Mutating an antibody Fv against a cupin domain-containing protein

The target was a cupin domain-containing protein from Candidatus Shapirobacteria.

Target sequence: MKLLHLAQIPAEGVAHQPEIKKQVLIKNGEIPQLTGFSQAVFKPGQACEEHRHPTMYEVYFLLEGEATLFISGREVKAAKNDCVVIEPGEPHRAVNNSRQDFIWIYFGVATD

Starting Fv, numbered sequentially along each chain: VH: EVQLVESGGGLIQPGGSLRLSCAASGFTFSLRSMSWVRQAPGKGLEWVSVISRYGITAYADSVKGRFTISRDNSKNTLYLQMSSLRAEDTAVYYCARGKHRRFAYWGQGTMVTVSS VL: DIQMTQSPFTLSASVGDRVTITCRASQSIDGFLNWYQQKPGKAPKLLIYASSRLQSGVPSRFSGSESGTDFTLTISSLQPEDFATYYCQQSNSEPWTFGQGTKVEIK

In silico complex, binder last:
Amino acid sequence: MKLLHLAQIPAEGVAHQPEIKKQVLIKNGEIPQLTGFSQAVFKPGQACEEHRHPTMYEVYFLLEGEATLFISGREVKAAKNDCVVIEPGEPHRAVNNSRQDFIWIYFGVATD
Amino acid sequence: EVQLVESGGGLIQPGGSLRLSCAASGFTFSLRSMSWVRQAPGKGLEWVSVISRYGITAYADSVKGRFTISRDNSKNTLYLQMSSLRAEDTAVYYCARGKHRRFAYWGQGTMVTVSS
Amino acid sequence: DIQMTQSPFTLSASVGDRVTITCRASQSIDGFLNWYQQKPGKAPKLLIYASSRLQSGVPSRFSGSESGTDFTLTISSLQPEDFATYYCQQSNSEPWTFGQGTKVEIK
């Protein structure tokens, strides 16, 4: 059994976008097929690069604010309590086009 | 016992085509991603392509448009169709089983030589 | 594509030495880092996955660690059978790129 307190997890910057902060609650490899479990905060104007994963689902759950995602070229807006599932192979990126922070939890599930 | 056995390598002229096969046994083939990884003589490892359990593919830029990965789950077989072959495609081609984003099992490789 | 820069190119060490090989990712890979050992004429063998987890059947003298985009493979006490080439590989995003390799030579 593990109990983790988010407040005790150090925030870390994304390597090429260190201003985007994340807190890793469960690292890749700790639980079979779960490729991580994290919370991240995006300030207005912050964005991540487009990528795709043929062998992984990604799941995002909005805790606060509004995220704009681009999934297979389509714009999708997600707000508090919305859940976005990225299916294997779908190109995707996200940006905060709003005037407030957004916060989401996210994780991946390996399909192999 | 997990086994991966590659076949179909050989000598081919530039511009030619060749199909590699990888026969798999000892695991549920349909649940795993499968990849091709190559190694030119005296050089490092280069990831070539993957096919997921759902048939979703990806390719290294160096082979896009020339190579096609496929699988036949009823035959437990992975394929690599290579066309428009070039001298730089000369390598040992390994079949590798993907599980949880790593390659714990590899075949012994099949040699492809592209030469005039 | 994510580049994996491995150092050193070649490393000479004596039996019993502590050996360290480093690998740097060109961007964040969220701990999706594998280490392989390859002996001449053989297929690669997985040693470490998820940056620090030891593959079943691999001796405990092998370990992995990470700091940001820097990853380290350590052999705590080099044995004669550890003469080989070692590769890191990221498995965060396709293509799953490899480092160029580190050849470990026994003095």
């Amino acid at each position: 059994m593990k109990l983790l307190h988010l407040a005790q997890i150090p925030a870390e910057g994304v390597a090429h976008q260190p201003e985007i902060k994340k807190q890793v609650l469960i690292k890749n490899g700790e639980i079979p097929q779960l490729t991580g479990f994290s919370q991240a905060v995006f300030k207005p104007g912050q964005a991540c690069e487009e990528h795709r994963h043929p062998t992984m689902y990604e799941v995002y759950f909005l805790l606060e604010g509004e995220a704009t995602l681009f999934i297979s070229g389509r714009e999708v807006k997600a707000a508090k309590n919305d859940c976005v599932v990225i299916e294997p192979g779908e190109p995707h990126r996200a940006v905060n086009n709003s005037r407030q922070d957004f916060i989401w939890i996210y994780f991946g599930v390996a399909t192999d | 016992e997990v086994q991966l056995v590659e076949s179909g390598g050989g000598l081919i002229q530039p511009g030619g085509s060749l199909r590699l096969s990888c026969a798999a046994s000892g695991f549920t083939f349909s649940l795993r991603s499968m990849s091709w990884v190559r190694q030119a003589p005296g050089k490092g490892l280069e990831w070539v392509s993957v096919i997921s359990r759902y048939g979703i593919t990806a390719y290294a830029d160096s082979v896009k448009g020339r190579f096609t990965i496929s699988r036949d789950n009823s035959k437990n077989t992975l394929y690599l169709q290579m066309s428009s072959l070039r001298a730089e495609d000369t390598a040992v081609y390994y079949c590798a089983r993907g599980k949880h984003r790593r390659f714990a099992y590899w075949g012994q490789g099949t040699m492809v030589t592209v030469s005039s | 594509d994510i580049q994996m820069t491995q150092s050193p190119f070649t490393l000479s060490a004596s039996v019993g030495d502590r050996v360290t090989i480093t690998c740097r990712a060109s961007q964040s890979i969220d701990g999706f880092l594998n280490w392989y050992q390859q002996k001449p004429g053989k297929a690669p063998k997985l040693l470490i996955y998820a940056s620090s987890r030891l593959q079943s059947g691999v001796p405990s003298r092998f370990s992995g660690s990470e700091s940001g985009t820097d990853f380290t493979l350590t052999i705590s006490s080099l044995q004669p059978e550890d003469f080989a080439t070692y590769y890191c590989q990221q498995s965060n995003s396709e293509p799953w790129t490899f480092g160029q390799g580190t050849k470990v030579e026994i003095k």

All structures and effects described here came from computational prediction, and none was measured.

The first candidate combined VH Gly98 to Arg with VH Arg101 to Val, both in CDR-H3, and was predicted to be deleterious. VH Arg101 had hydrogen-bonded to the target's Thr55 and rested against its Met56, while VH Gly98 only grazed its Asp112. The mutant could not be placed reliably, leaving the cause unclear. The starting design remained the incumbent, the best so far.

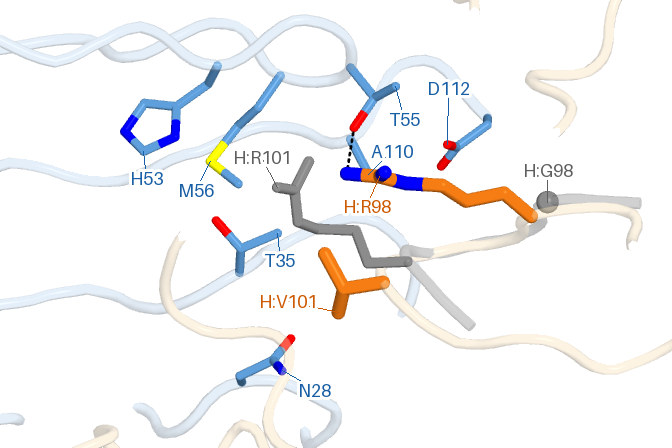
VH Gly98 to Arg and VH Arg101 to Val near target Thr55, Met56 and Asp112, with old side chains gray, new ones orange and target residues blue. Throughout, dashed lines are the polar contacts of just the one model drawn; the text counts only contacts that most of the models share.

VL Arg53 to Ser, in CDR-L2, was predicted to be neutral. The arginine had lain against the target's Gly29 and Glu30, hydrogen-bonding to the Gly29 backbone, whereas serine made no lasting contact. Those interactions therefore seemed dispensable, and the incumbent stayed.

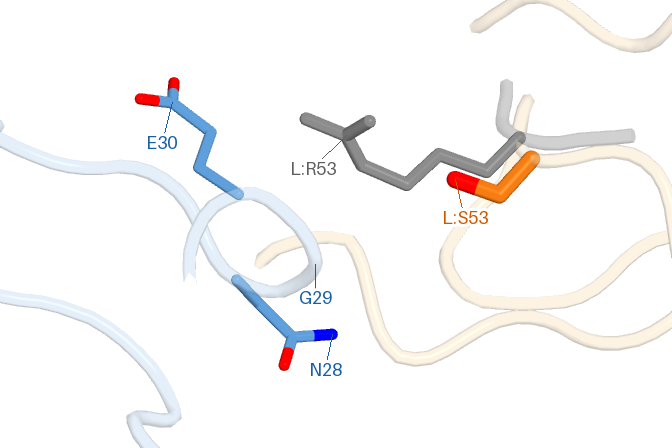
VL Arg53 to Ser beside target Asn28, Gly29 and Glu30.

With VH Lys99 to Ser and VH His100 to Arg, computed binding went up sharply. The lysine had hardly reached the target's Asp112, but serine nestled against it and Thr55, hydrogen-bonding to the Asp112 backbone. VH His100 had contacted target Gln33 and Asp112; the arginine instead hydrogen-bonded to His53, lay against Met56 and bonded through its backbone to Thr55. Meanwhile, VH Arg101 left target Thr55 and Met56 for Gln33, and VH Tyr54 gained a hydrogen bond to target Tyr57. CDR-H3 appeared to have settled into a better register, though neither mutation could be credited alone. This became the incumbent.

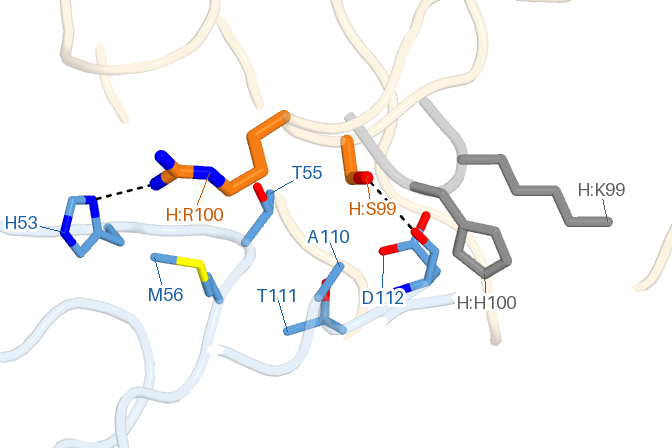
VH Lys99 to Ser and VH His100 to Arg near target His53, Thr55, Met56 and Asp112, with the old binder overlaid on the new pose.

Pairing VH Arg53 to His with VL Ala50 to Tyr had a strongly negative predicted effect. VH Arg53, in CDR-H2, had hydrogen-bonded to the backbone of target Thr111, and VL Ala50, in CDR-L2, had sat against target Asn28. Histidine may have lacked the reach, or tyrosine may have been too bulky, but no dependable pose emerged to decide between them. Both were discarded.

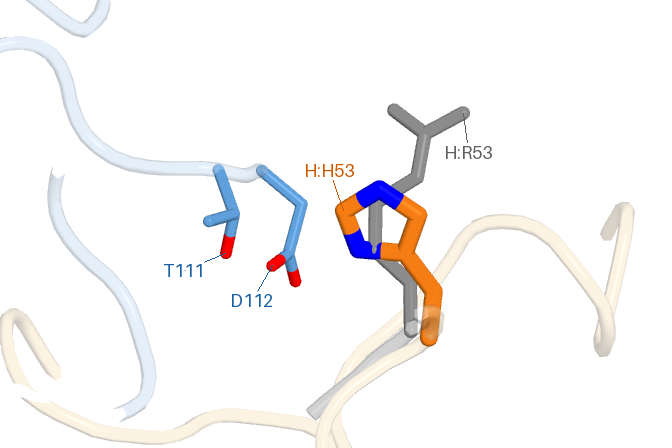
VH Arg53 to His near target Thr111 and Asp112, with the variant overlaid on the earlier pose.

VH Arg101 to Leu was predicted to be beneficial. In the rearranged loop, the arginine had been leaning on the target's Gln33 and Ala110 without its former hydrogen bond. Leucine kept the Ala110 contact, and a nonpolar side chain plausibly suited that methyl group better than a long, charged one. The mutation joined the incumbent.

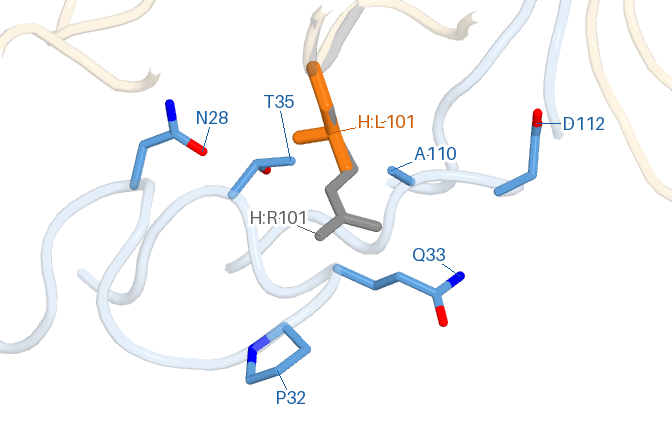
VH Arg101 to Leu near target Gln33, Thr35 and Ala110.

The modelled interaction got much weaker with VH Ser33 to Lys and VL Ser28 to Arg. VH Ser33, in CDR-H1, had hydrogen-bonded to target Asp112 through both backbone and side chain, and VL Ser28, in CDR-L1, had touched target Ala15. Lysine might seem a natural partner for aspartate, but a close fit made by serine may leave no room for it. The pose was too uncertain to confirm this or to separate the mutations, and neither was kept.

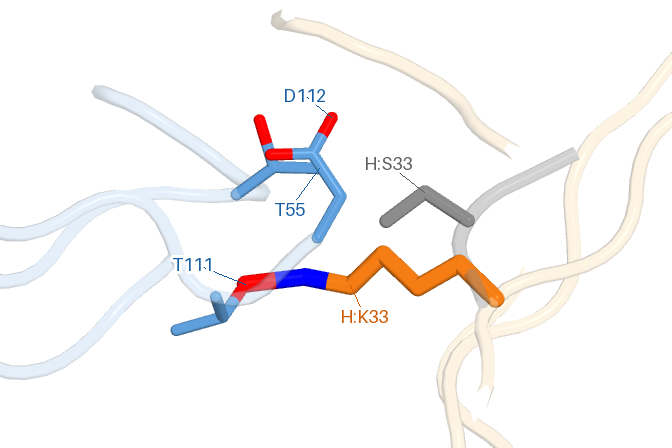
VH Ser33 to Lys near target Thr55, Thr111 and Asp112.

VH Ser99 to Leu was predicted to be strongly deleterious. Leucine lost the serine's contact with target Thr55 and its hydrogen bond to the Asp112 backbone. Next door, VH Arg100 abandoned target His53, Thr55 and Met56 for Pro32, Gln33 and Ala110. A small polar residue at VH 99 thus seemed to hold its neighbor in place, and serine was retained.

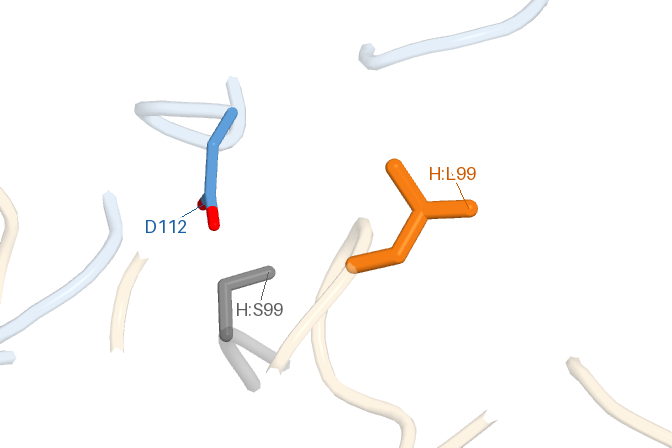
VH Ser99 to Leu near target Asp112, with the old binder overlaid on the new pose.

For VH Leu31 to Arg, in CDR-H1, computed binding was essentially unchanged. Both residues stayed at the fringe of the target's Asp112, so the added positive charge found no salt bridge. The incumbent stood.

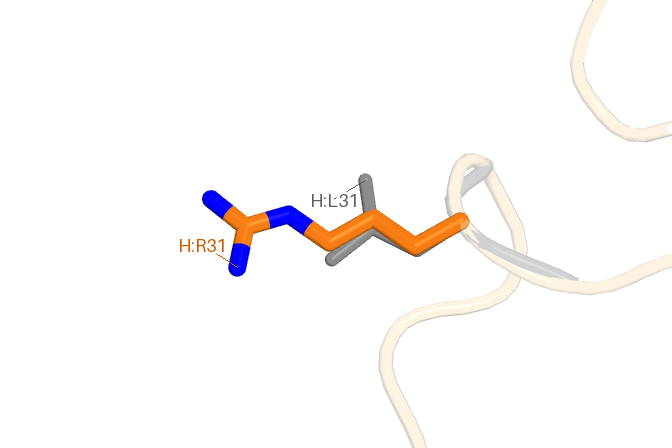
VH Leu31 to Arg, with no target residue close enough to be drawn.

A candidate carrying VH Arg32 to Pro and VH Ser33 to Arg sent computed binding far down. VH Arg32 had only skimmed target Asp112, whereas VH Ser33 had hydrogen-bonded to it. No trustworthy pose was found. As with lysine earlier, a long side chain at VH 33 may not have fitted, although proline could also have distorted CDR-H1. The pair was dropped.

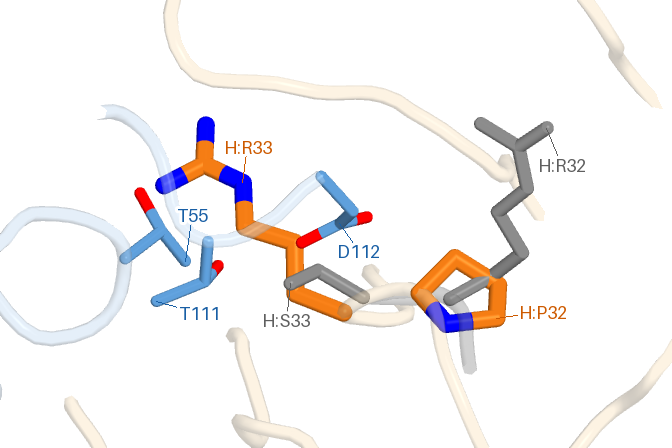
VH Arg32 to Pro and VH Ser33 to Arg near target Thr55, Thr111 and Asp112, with the variant overlaid on the earlier pose.

The predicted effect of VL Ser28 to Trp with VL Arg53 to Thr was negative. Tryptophan touched target Ala15, as serine had, without finding new partners, and threonine lost the hydrogen bond to the target's Gly29 backbone. Since serine had been tolerated at VL 53, the bulky tryptophan was a reasonable suspect, but the contacts did not settle the matter. Neither was adopted.

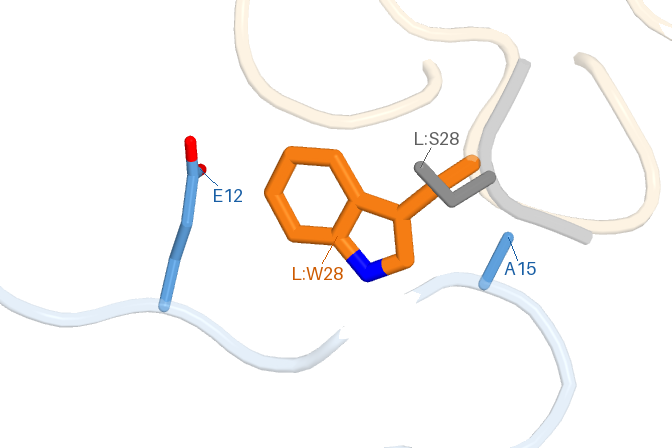
VL Ser28 to Trp near target Glu12 and Ala15.

When VL Asp30 to Val accompanied VL Arg53 to Thr, the modelled interaction got weaker. The CDR-L1 aspartate had formed a salt bridge with target Lys22, despite lying near the like-charged Glu12. Valine gave up both the attraction and the repulsion, and threonine again only brushed target Gly29. The lost salt bridge was a plausible cause, though the threonine, shared with the previous candidate, could have contributed to both results. The incumbent held.

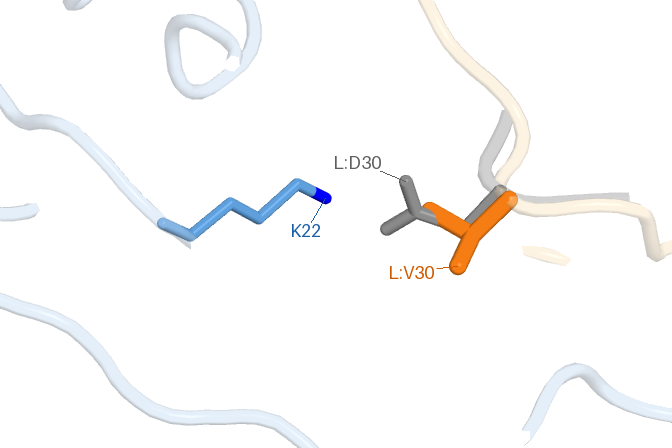
VL Asp30 to Val near target Lys22.

Together, VL Gly31 to Ser and VL Pro95 to Val were predicted to be beneficial. The CDR-L1 serine kept glycine's backbone hydrogen bond to target Asn28, and neither residue at VL 95, in CDR-L3, made a stable contact. Elsewhere, VH Ser52 came against target Pro54 as VH Val50 and VL Glu94 left it, and VH Ile56 and VH Arg100 gained packing with target Gly89 and His53, respectively. The mutated residues' own contacts did not explain the gain, which may have come through loop shape. Both entered the incumbent.

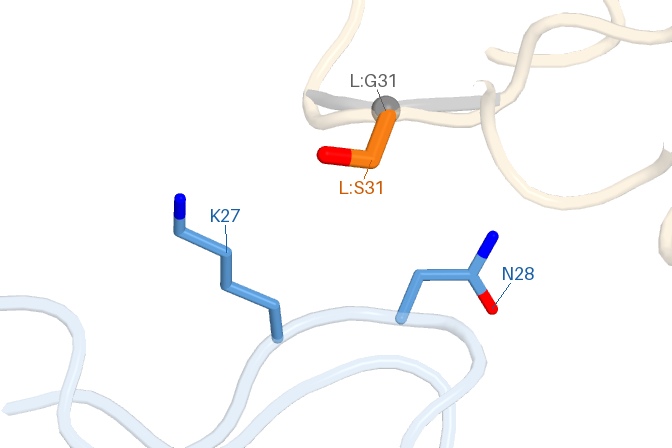
VL Gly31 to Ser near target Lys27 and Asn28.

VH Leu101 to Phe with VL Arg53 to Tyr left computed binding about where it was. Phenylalanine kept target Ala110 and exchanged Gln33 for Thr35 and Met56. Tyrosine lay across target Gly29 and Glu30 without the arginine's hydrogen bond, while VH Ser99 lost touch with target Thr55. The aromatic rings seemed to fit without offering a net advantage, so the incumbent was kept.

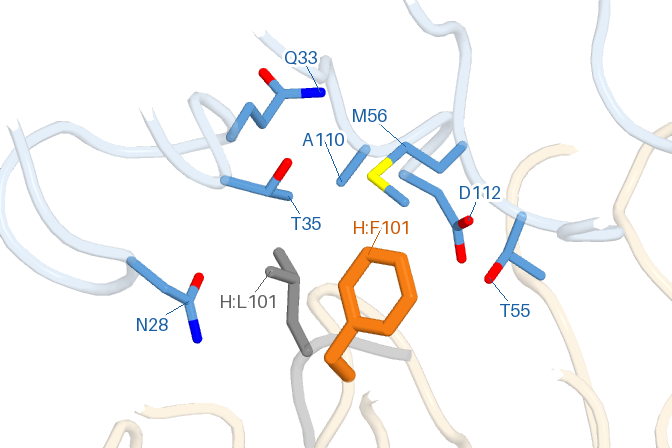
VH Leu101 to Phe near target Gln33, Thr35, Met56 and Ala110.

The combination of VH Arg32 to Lys and VH Ala58 to Ser was predicted to be neutral. Lysine stayed as marginal to target Asp112 as arginine had been, and the CDR-H2 serine rested on target Pro54 just as alanine had. These conservative swaps preserved the contacts and were not carried forward.

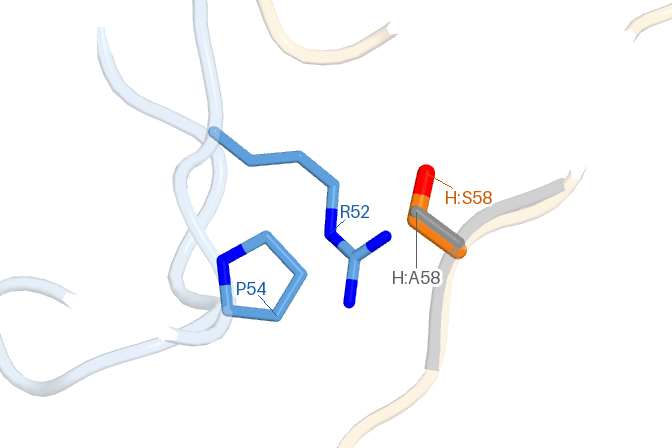
VH Ala58 to Ser near target Arg52 and Pro54.

VH Ser52 to His with VH Leu101 to Ser made the modelled interaction far weaker. The CDR-H2 histidine kept target Pro54 and added Thr55, but serine at VH 101 lost leucine's contacts with target Gln33 and Ala110. Hydrogen bonds from the VH Ser33 backbone to target Asp112 and from VH Tyr54 to target Tyr57 also disappeared. Crowding by histidine, lost nonpolar packing or both could have been responsible, and the candidate was set aside.

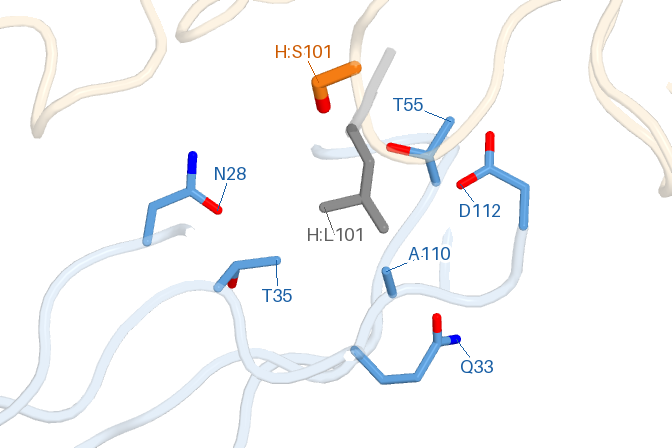
VH Leu101 to Ser near target Gln33, Thr55 and Ala110.

VL Gln27 to Ile, in CDR-L1, had no appreciable predicted effect. Glutamine had both touched and hydrogen-bonded to the target's His16, while isoleucine only touched it. The hydrogen bond apparently added little, or nonpolar contact compensated for it. The incumbent was unchanged.

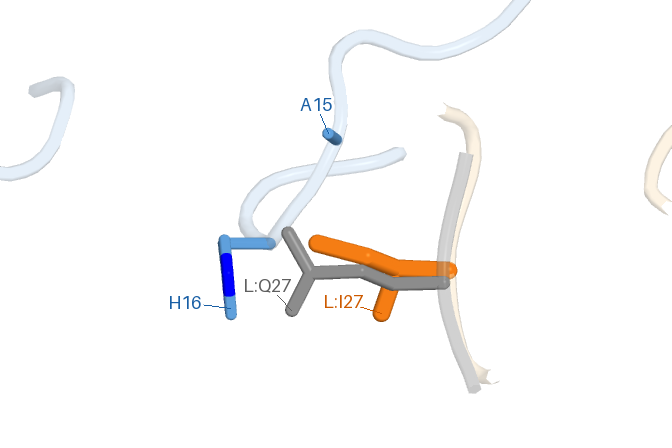
VL Gln27 to Ile near target Ala15 and His16.

With VH Ser99 to His, computed binding went down. Like leucine, histidine lost target Thr55 and the hydrogen bond to the Asp112 backbone, and VH Arg100 again drifted from target His53 and Thr55 toward Gln33 and Ala110. Histidine can form hydrogen bonds, so polarity alone seemed insufficient and small size probably mattered. Serine stayed.

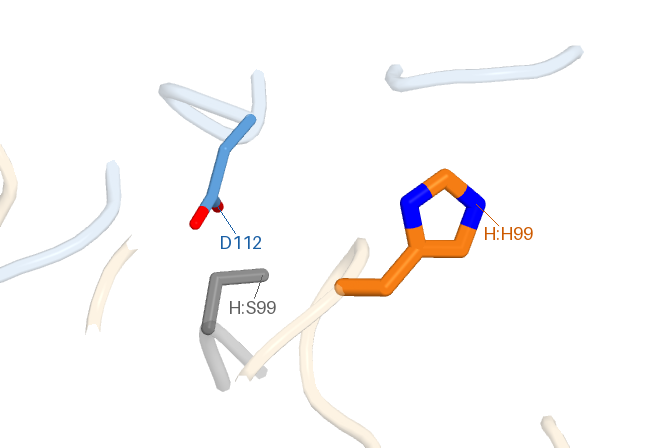
VH Ser99 to His near target Asp112, with the old binder overlaid on the new pose.

The best design overall carried VH Lys99 to Ser, VH His100 to Arg, VH Arg101 to Leu, VL Gly31 to Ser and VL Pro95 to Val. Its interface was modelled with confidence, and its predicted binding was far stronger than that of the starting Fv.

Final sequence: VH: EVQLVESGGGLIQPGGSLRLSCAASGFTFSLRSMSWVRQAPGKGLEWVSVISRYGITAYADSVKGRFTISRDNSKNTLYLQMSSLRAEDTAVYYCARGSRLRFAYWGQGTMVTVSS VL: DIQMTQSPFTLSASVGDRVTITCRASQSIDSFLNWYQQKPGKAPKLLIYASSRLQSGVPSRFSGSESGTDFTLTISSLQPEDFATYYCQQSNSEVWTFGQGTKVEIK

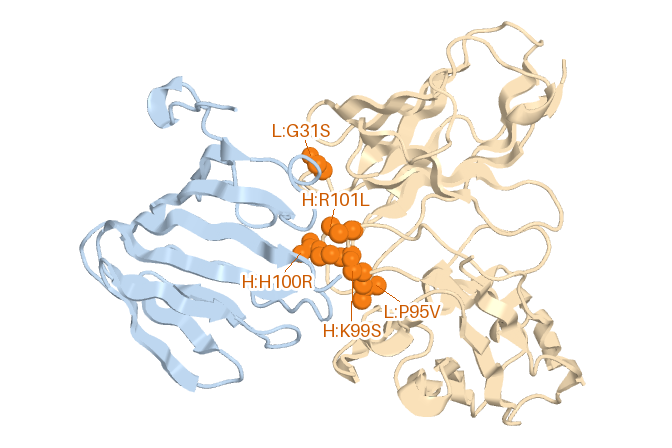
The whole final complex, with the target pale blue, the binder pale orange and side chains that differ from the start as orange spheres.

Against this target, the predictions favored a CDR-H3 fitted to the target's His53, Thr55, Met56, Ala110 and Asp112. That meant a small hydrogen-bonding serine at VH 99, arginine at VH 100, and a sizeable nonpolar residue such as leucine at VH 101. Around it, the favored design kept VH Ser33 on target Asp112, VH Arg53 and VH Tyr54 on target Thr111, and VH Ser52, VH Ile56 and VH Ala58 against target Pro54. In the light chain, it kept VL Asp30 paired with target Lys22 and VL Glu94 with target Arg52, and included VL Ser31 and VL Val95 as a pair. VL 27, VL 53 and VH 31 tolerated some substitution without gain.

The clearest thing the predictions argued against was bulk at VH 99. With less certainty, because the mutations came in pairs, they also disfavored long basic residues at VH 33, large ones at VH 52, VL 28 or VL 50, shrinking VH 101 to serine, and giving up VH Arg53 or the VL Asp30 salt bridge.